User: The target is a DUF5953 family protein from Archangiaceae.

Target sequence: MTATSRSLSLVAYAPALTRDDGRPLTIVHGMERAFPGLHLGWMISEEGQRIPLQERDAFVSRERKDGGFPLLRNGDDRFRVTVTGWERPAGTSPGGQAQFEVHANLPLNVGGMAAADVLEAVGEGARAFWGHVDPGGRSTP

Starting nanobody, numbered sequentially: EVQLVESGGGVVQPGGSLRLSCVASRINFAFSQMAWYRQTPGNQRDWLATIDFSGRTSYADSVKGRFTVSRDNAKNTVYLQMNSLRPEDTALYYCRDLVGDYWGQGTLVTVSS

Folding the sequences together gives this model.
């Protein structure tokens, strides 16, 4: 029952979102440029269902009241990539300031260089001041 | 590596209450989105509730008002408080990390008189 696939979780911390902030879309485009063939064209609903996004860029560009964008993913179940982001309110962040936090998961089976390129794209798109990468888990195919 | 371990299942009479726990390890729990599902034999897993990293919750209509999902980030744990249980709630209950798509092994809840 042991899974053979490995993944990485990466988290970037950045200045709080502003109204009409372009960073969510910049992050998504950056990830797609960093990993050829990646298309983050689906969202994961609150029910855990994969929903295709007809106008992904427009959808991502809309800001939500809760300061973030939904859990996005690609269409490949064997090679799952996800990204999401949210704004932590000022009262809940370590520095007392509101922050934009971005969390992405990607499989390690594409190689460490691809993972590093995606991490860099997320950090640059978010204008992150800090981030970390943690081992994810293994999934059973 | 990643493990999600459910507990708290058992046998309870109709109208009773149970509290399920799901302890996560080796995930970035504070930034997770956690959900609960249940499954009866021969059926697909049914979504019940989701709690995001900020504590926002949503529920399936079938359990709204009776079930409450909550989280304790210090303990890497998500909970499902189940009240006013009915025989139809008998199922194997699973937690899931929506970000990483990891599932627990399940905990059995039996509601019978």
């Amino acid at each position: 029952m042991t899974a053979t696939s490995r993944s990485l979780s990466l988290v970037a911390y950045a200045p709080a979102l502003t109204r009409d902030d372009g960073r969510p879309l910049t992050i998504v485009h950056g990830m797609e440029r960093a990993f050829p063939g990646l298309h983050l064209g689906w969202m994961i609903s609150e029910e855990g269902q994969r929903i295709p996004l007809q106008e992904r860029d427009a959808f991502v560009s809309r800001e939500r009241k809760d300061g973030g964008f939904p859990l996005l993913r690609n269409g490949d179940d064997r090679f799952r990539v996800t990204v999401t982001g949210w704004e932590r309110p000022a009262g809940t962040s370590p520095g007392g300031q509101a922050q934009f936090e971005v969390h992405a998961n990607l499989p390690l089976n594409v190689g460490g260089m691809a993972a590093a390129d995606v991490l860099e794209a997320v950090g640059e798109g978010a204008r992150a001041f800090w981030g970390h990468v943690d081992p994810g888990g293994r999934s059973t195919p | 590596e990643v493990q999600l371990v459910e507990s708290g299942g058992g046998v309870v009479q109709p109208g009773g209450s149970l509290r399920l726990s799901c302890v996560a390890s080796r995930i970035n729990f504070a930034f997770s989105q956690m959900a609960w599902y249940r499954q009866t034999p021969g059926n697909q897993r049914d979504w019940l509730a989701t709690i995001d990293f900020s504590g926002r919750t949503s529920y399936a209509d079938s359990v709204k008002g009776r079930f409450t999902v909550s989280r304790d980030n210090a303990k890497n744990t998500v909970y499902l408080q189940m009240n006013s249980l009915r025989p139809e709630d008998t199922a194997l209950y699973y937690c899931r990390d929506l970000v990483g798509d990891y599932w627990g092994q399940g905990t059995l809840v039996t509601v019978s008189s």

Advisor: The structures and binding effects here are plausible estimates from a predictive model, not measurements.

User: What do Phe31 to Ser in CDR1 and Phe53 to Pro in CDR2 do?

Advisor: The pair is predicted to bind better and becomes the parent. Phe31 lay against the target's Val11 and His103; serine gives up Val11 but hydrogen-bonds to His103. Proline keeps the contact with target Trp86. The nanobody shifts, bringing its Asn28 to target Ser9, so smaller side chains may let it settle differently.

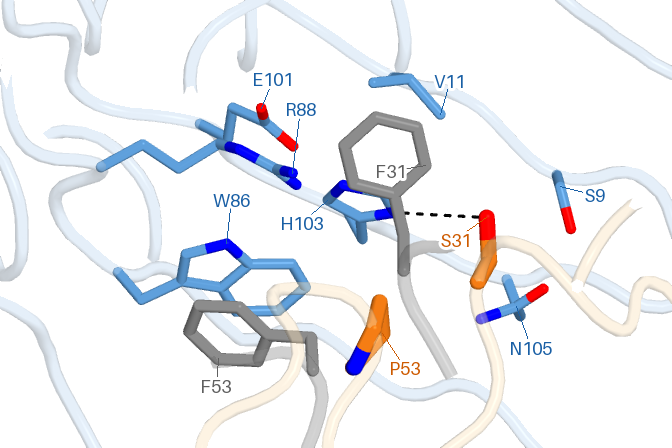
Phe31 to Ser and Phe53 to Pro near target Val11, Trp86 and His103, with old side chains gray, new ones orange and target residues blue. In every panel, a dashed line is a polar contact in that particular model; some don't hold up in repeat predictions, and the text doesn't count them.

User: Next, Asp52 to Arg in CDR2 and Val99 to Ile in CDR3?

Advisor: Computed binding hardly moves, so the parent stays. Arginine makes a salt bridge to target Glu46 where aspartate had no stable partner, with no evident payoff. Isoleucine touches the same target residues as valine: Leu71, Thr82 and Asn105.

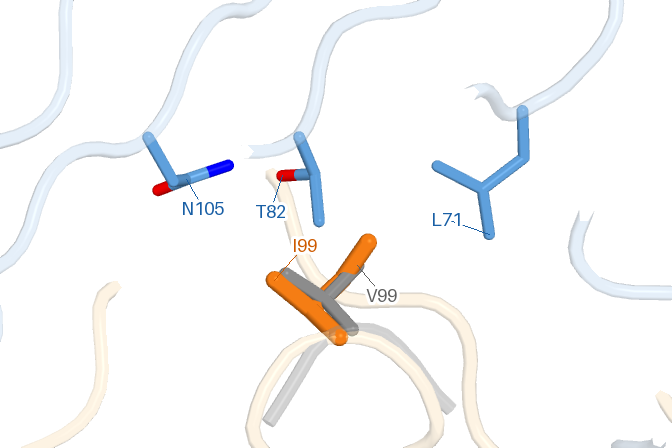
Val99 to Ile beside target Leu71, Thr82 and Asn105.

User: And Gln33 to Tyr in CDR1, with Asp52 to Thr and Val99 to Thr?

Advisor: Computed binding goes up, and all three are kept. Glutamine only grazed the target's Leu71 and Thr84, whereas tyrosine rests on both and hydrogen-bonds to Thr84. Thr52 makes little contact but removes a negative charge near target Glu46 and Asp66. Thr99 trades some packing for a backbone hydrogen bond to target Arg80. Any of these could contribute.

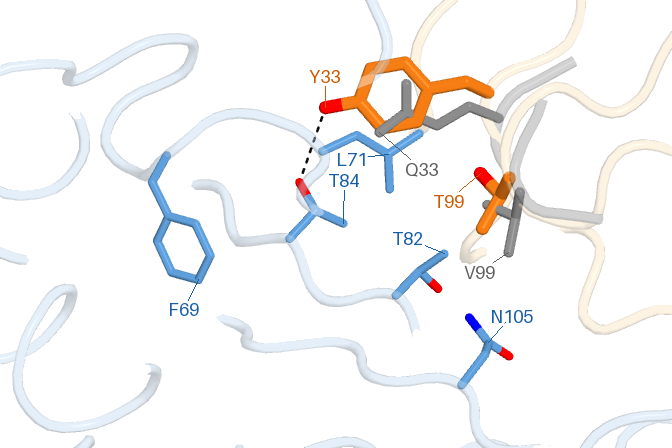
Val99 to Thr and Gln33 to Tyr near target Leu71, Thr82 and Thr84.

User: What about Arg96 to Gln and Gly100 to Glu, both in CDR3?

Advisor: This version is predicted to bind more weakly and is dropped. Arg96 hydrogen-bonded to the backbone of target Gly48, which the shorter glutamine apparently cannot reach. Glu100 leans on target Asn105, where glycine merely brushed Arg80, but seemingly does not compensate.

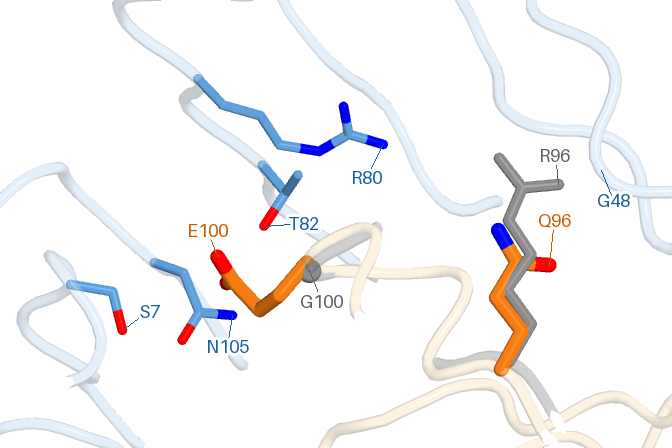
Gly100 to Glu and Arg96 to Gln near target Gly48, Arg80 and Asn105.

User: How does Arg26 to Thr in CDR1 fare with Arg96 to Thr?

Advisor: Computed binding falls sharply, and the parent stands. Arg26's contact with target Gly137 and Arg96's bond to Gly48 both vanish, and the nanobody shifts. Neither threonine finds a lasting partner, suggesting that reach matters.

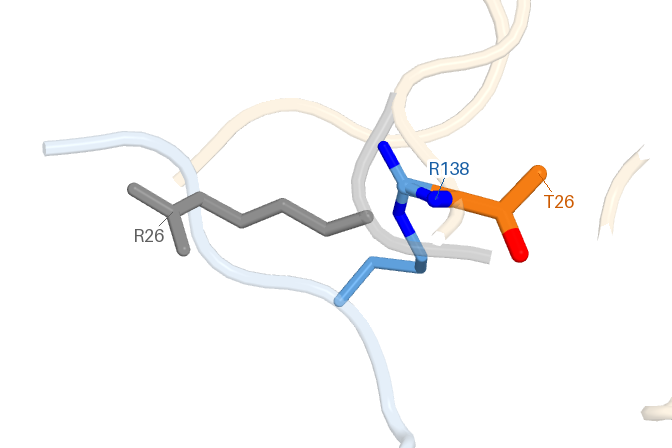
Arg26 to Thr near target Arg138, with the old binder overlaid on the new pose.

User: Thr52 to Gln, with Tyr102 to Trp in CDR3?

Advisor: The calculation is indifferent, and neither is kept. Glutamine, like threonine, only skims target Glu46. Tryptophan loses tyrosine's contacts with target Ala3, Thr4 and the Ser5 backbone, though a new salt bridge from nanobody Asp101 to target Arg80 may offset that.

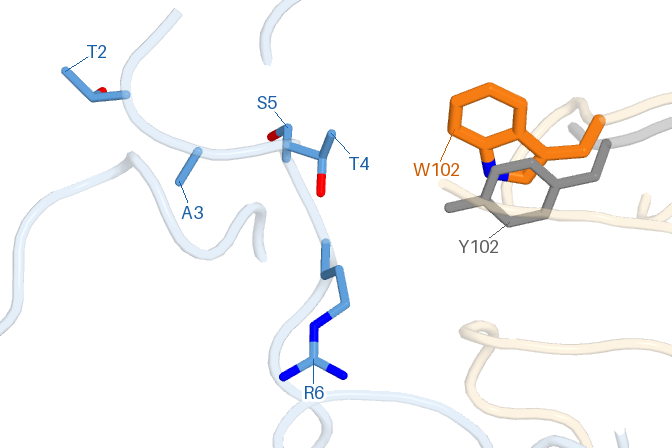
Tyr102 to Trp beside target Ala3, Thr4 and Ser5.

User: What happens with Pro53 to Arg and, in CDR3, Asp101 to Asn?

Advisor: They are predicted to destabilize the complex greatly and are discarded. Arginine keeps the Trp86 contact and adds hydrogen bonds to target Asp66, Thr84 and Gly85. Asn101 bonds to Arg80, which aspartate only grazed. However, the nanobody moves, parting its Ser31 from His103 and its Arg26 from Gly137. The new bonds may come at the expense of the overall fit.

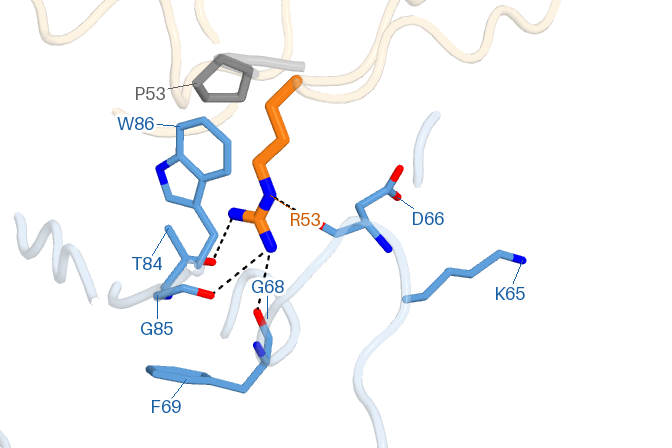
Pro53 to Arg among target Asp66, Thr84, Gly85 and Trp86.

User: And Arg26 to Ile with Ser31 to Asn?

Advisor: The calculation strongly disfavors them, leaving the parent in place. Isoleucine has only a faint hold on target Gly137, where arginine packed. Asparagine retains the His103 bond and reaches Trp86, but the pose changes, perhaps to accommodate its extra bulk.

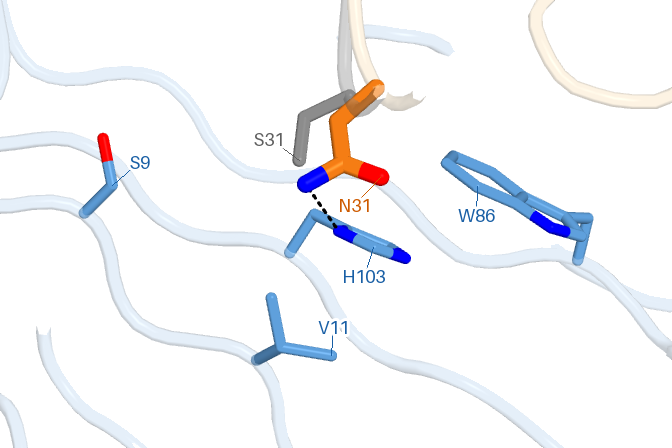
Ser31 to Asn near target Trp86 and His103.

User: What about Ser32 to Arg in CDR1 and Ser54 to Pro in CDR2?

Advisor: This design is predicted to bind more tightly and becomes the parent. Ser32 had no regular partner, while arginine reaches target Asn105 with a hydrogen bond. Pro54 replaces serine's bond to target Asp66 with packing, stays against Trp86, and may stiffen the loop. Their separate contributions are unknown.

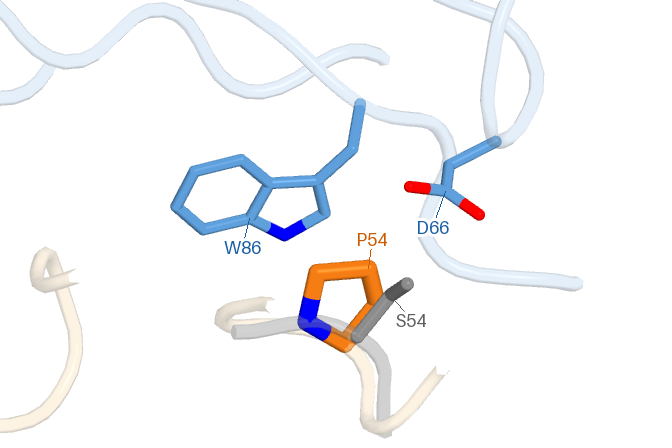
Ser54 to Pro beside target Asp66 and Trp86.

User: Pro53 to Met, together with Tyr102 to Trp?

Advisor: Computed binding goes down, so both are dropped. Methionine meets target Trp86 as proline did, but tryptophan lets go of Ser5, and nanobody Asn28 loses its bond to Ser9. Since Trp102 appeared in a neutral round earlier, losing proline's rigidity is the likelier cause.

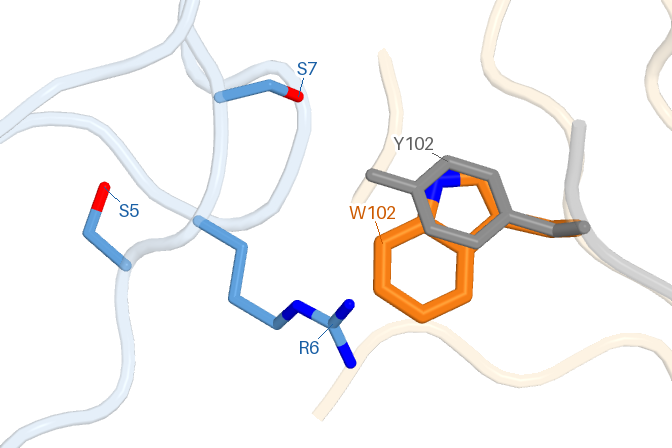
Tyr102 to Trp near target Ser5, Arg6 and Ser7.

User: How about Ser31 to Leu and Gly100 to Lys?

Advisor: The pair is predicted to bind worse and is not kept. Leucine spreads beyond His103 onto target Val11 and Trp86, and lysine reaches Ser7, Asn105 and Gly136, unlike glycine. Yet the nanobody shifts, and its Arg32 loses the bond to Asn105. Both positions may fit best when small.

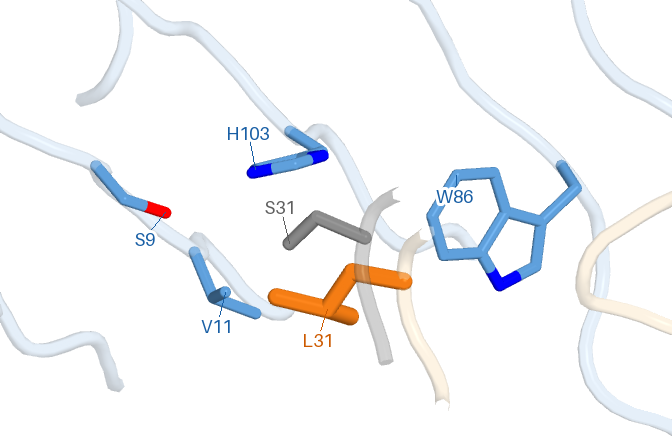
Ser31 to Leu near target Val11, Trp86 and His103.

User: Within CDR3, what do Thr99 to Tyr, Gly100 to Ser and Asp101 to Asn do?

Advisor: The complex is predicted to be far less stable, so the parent remains. Tyrosine touches target Leu71 but gives up threonine's Thr82 contact and backbone bond to Arg80. Ser100 is as peripheral as glycine, and Asn101 loosens aspartate's contact with Arg80. The nanobody shifts, possibly because a ring is too large where valine, isoleucine and threonine fit.

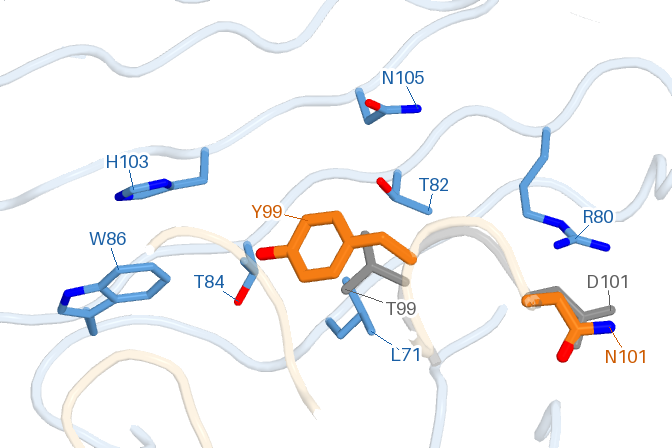
Thr99 to Tyr and Asp101 to Asn near target Leu71, Arg80 and Thr82.

User: And Thr52 to Arg with Pro53 to Leu?

Advisor: These are disfavored by the calculation and set aside. Arginine forms salt bridges to target Glu46 and Asp66 that threonine lacked, and leucine still meets Trp86. Elsewhere, nanobody Tyr33 stops packing against Thr84 and Asn28 loses its Ser9 bond. Arg52 was tolerated before, which again casts suspicion on replacing the proline.

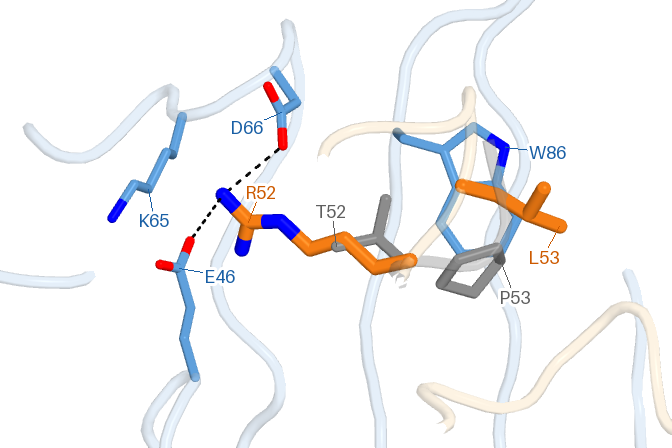
Thr52 to Arg and Pro53 to Leu near target Glu46, Asp66 and Trp86.

User: What about Arg56 to Asn in CDR2, with Tyr102 to Asn?

Advisor: Predicted binding is essentially unchanged, and so is the parent. Asn56 swaps salt bridges to target Glu46 and Asp66 for a hydrogen bond to Asp66, while removing a positive charge near target Lys65, which may balance the loss. Asn102 gives up tyrosine's hold on Ser5 at little apparent cost.

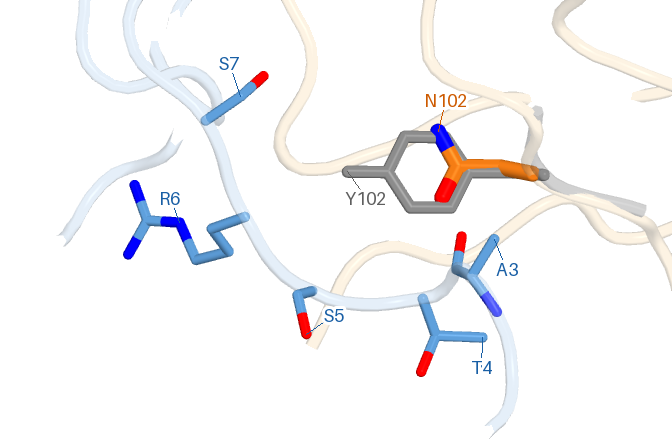
Tyr102 to Asn near target Ala3, Thr4 and Ser5.

User: Arg26 to His and Ser31 to Gln, plus Leu98 to Asp in CDR3?

Advisor: This combination is predicted to bind more weakly and is dropped. Histidine stays against target Arg6 and Gly137. Glutamine bonds to Ser9 and Asn105 instead of His103, while nanobody Asn28 loses its own Ser9 bond. Aspartate forfeits leucine's packing on Gly48 and backbone bond to Arg80, perhaps because a charge suits that spot poorly.

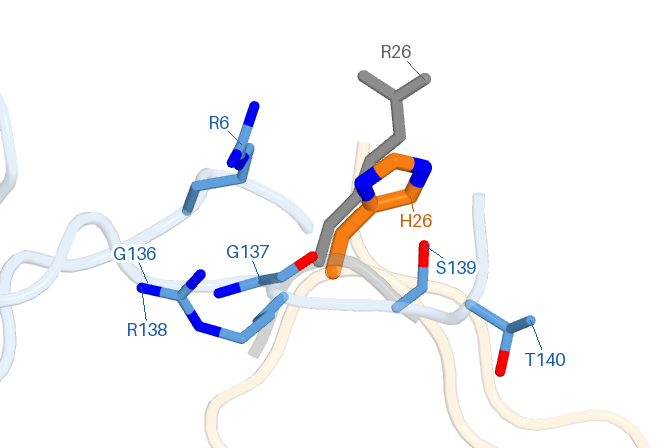
Arg26 to His near target Arg6 and Gly137.

User: And Tyr33 to Ser with Pro54 to Leu?

Advisor: Computed binding declines, and neither is carried forward. Serine seems too short to replace tyrosine against target Leu71 and Thr84, and leucine keeps Trp86 but loses proline's contact with Asp66.

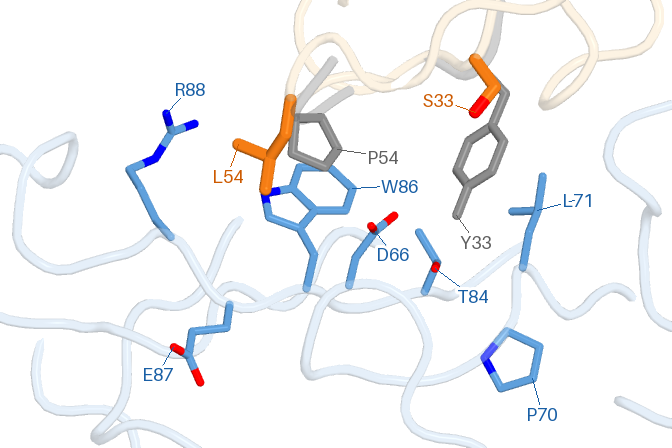
Pro54 to Leu and Tyr33 to Ser near target Asp66, Leu71, Thr84 and Trp86.

User: Which design is best overall?

Advisor: The parent carrying Ser31, Arg32, Tyr33, Thr52, Pro53, Pro54 and Thr99. It is predicted to bind far better than the start, with a confidently modelled interface.

Final sequence: EVQLVESGGGVVQPGGSLRLSCVASRINFASRYMAWYRQTPGNQRDWLATITPPGRTSYADSVKGRFTVSRDNAKNTVYLQMNSLRPEDTALYYCRDLTGDYWGQGTLVTVSS

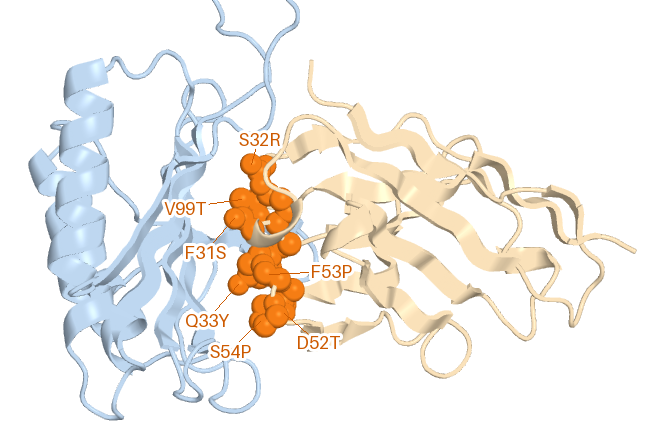
The whole final complex, with the target pale blue, the binder pale orange and side chains that differ from the start as orange spheres.

User: What does this target want from a binder?

Advisor: The predictions favor a CDR1 matched to the target's strands: Asn28 at Ser9, a small polar Ser31 at His103, a long Arg32 reaching Asn105, and an aromatic Tyr33 over Leu71 and Thr84. Arg26 rests on target Gly137. In CDR2, they favor compact prolines at 53 and 54 against Trp86. In CDR3, they favor Arg96 and Leu98 at target Gly48, a modest branched residue at 99, and glycine at 100. Framework Tyr37 and Trp47, with Thr50, hold the backbone of the target's Glu46 and Glu47 loop. Nanobody positions 52, 56 and 102 look more tolerant.

The calculation disfavors designs that enlarge Ser31 or Gly100, replace either proline, shorten Arg26, Tyr33 or Arg96, or carry Asp98, Tyr99 or Asn101. Because mutations came in groups, each preference is an inference. Extra salt bridges and hydrogen bonds often bring no predicted gain, especially when they displace existing contacts.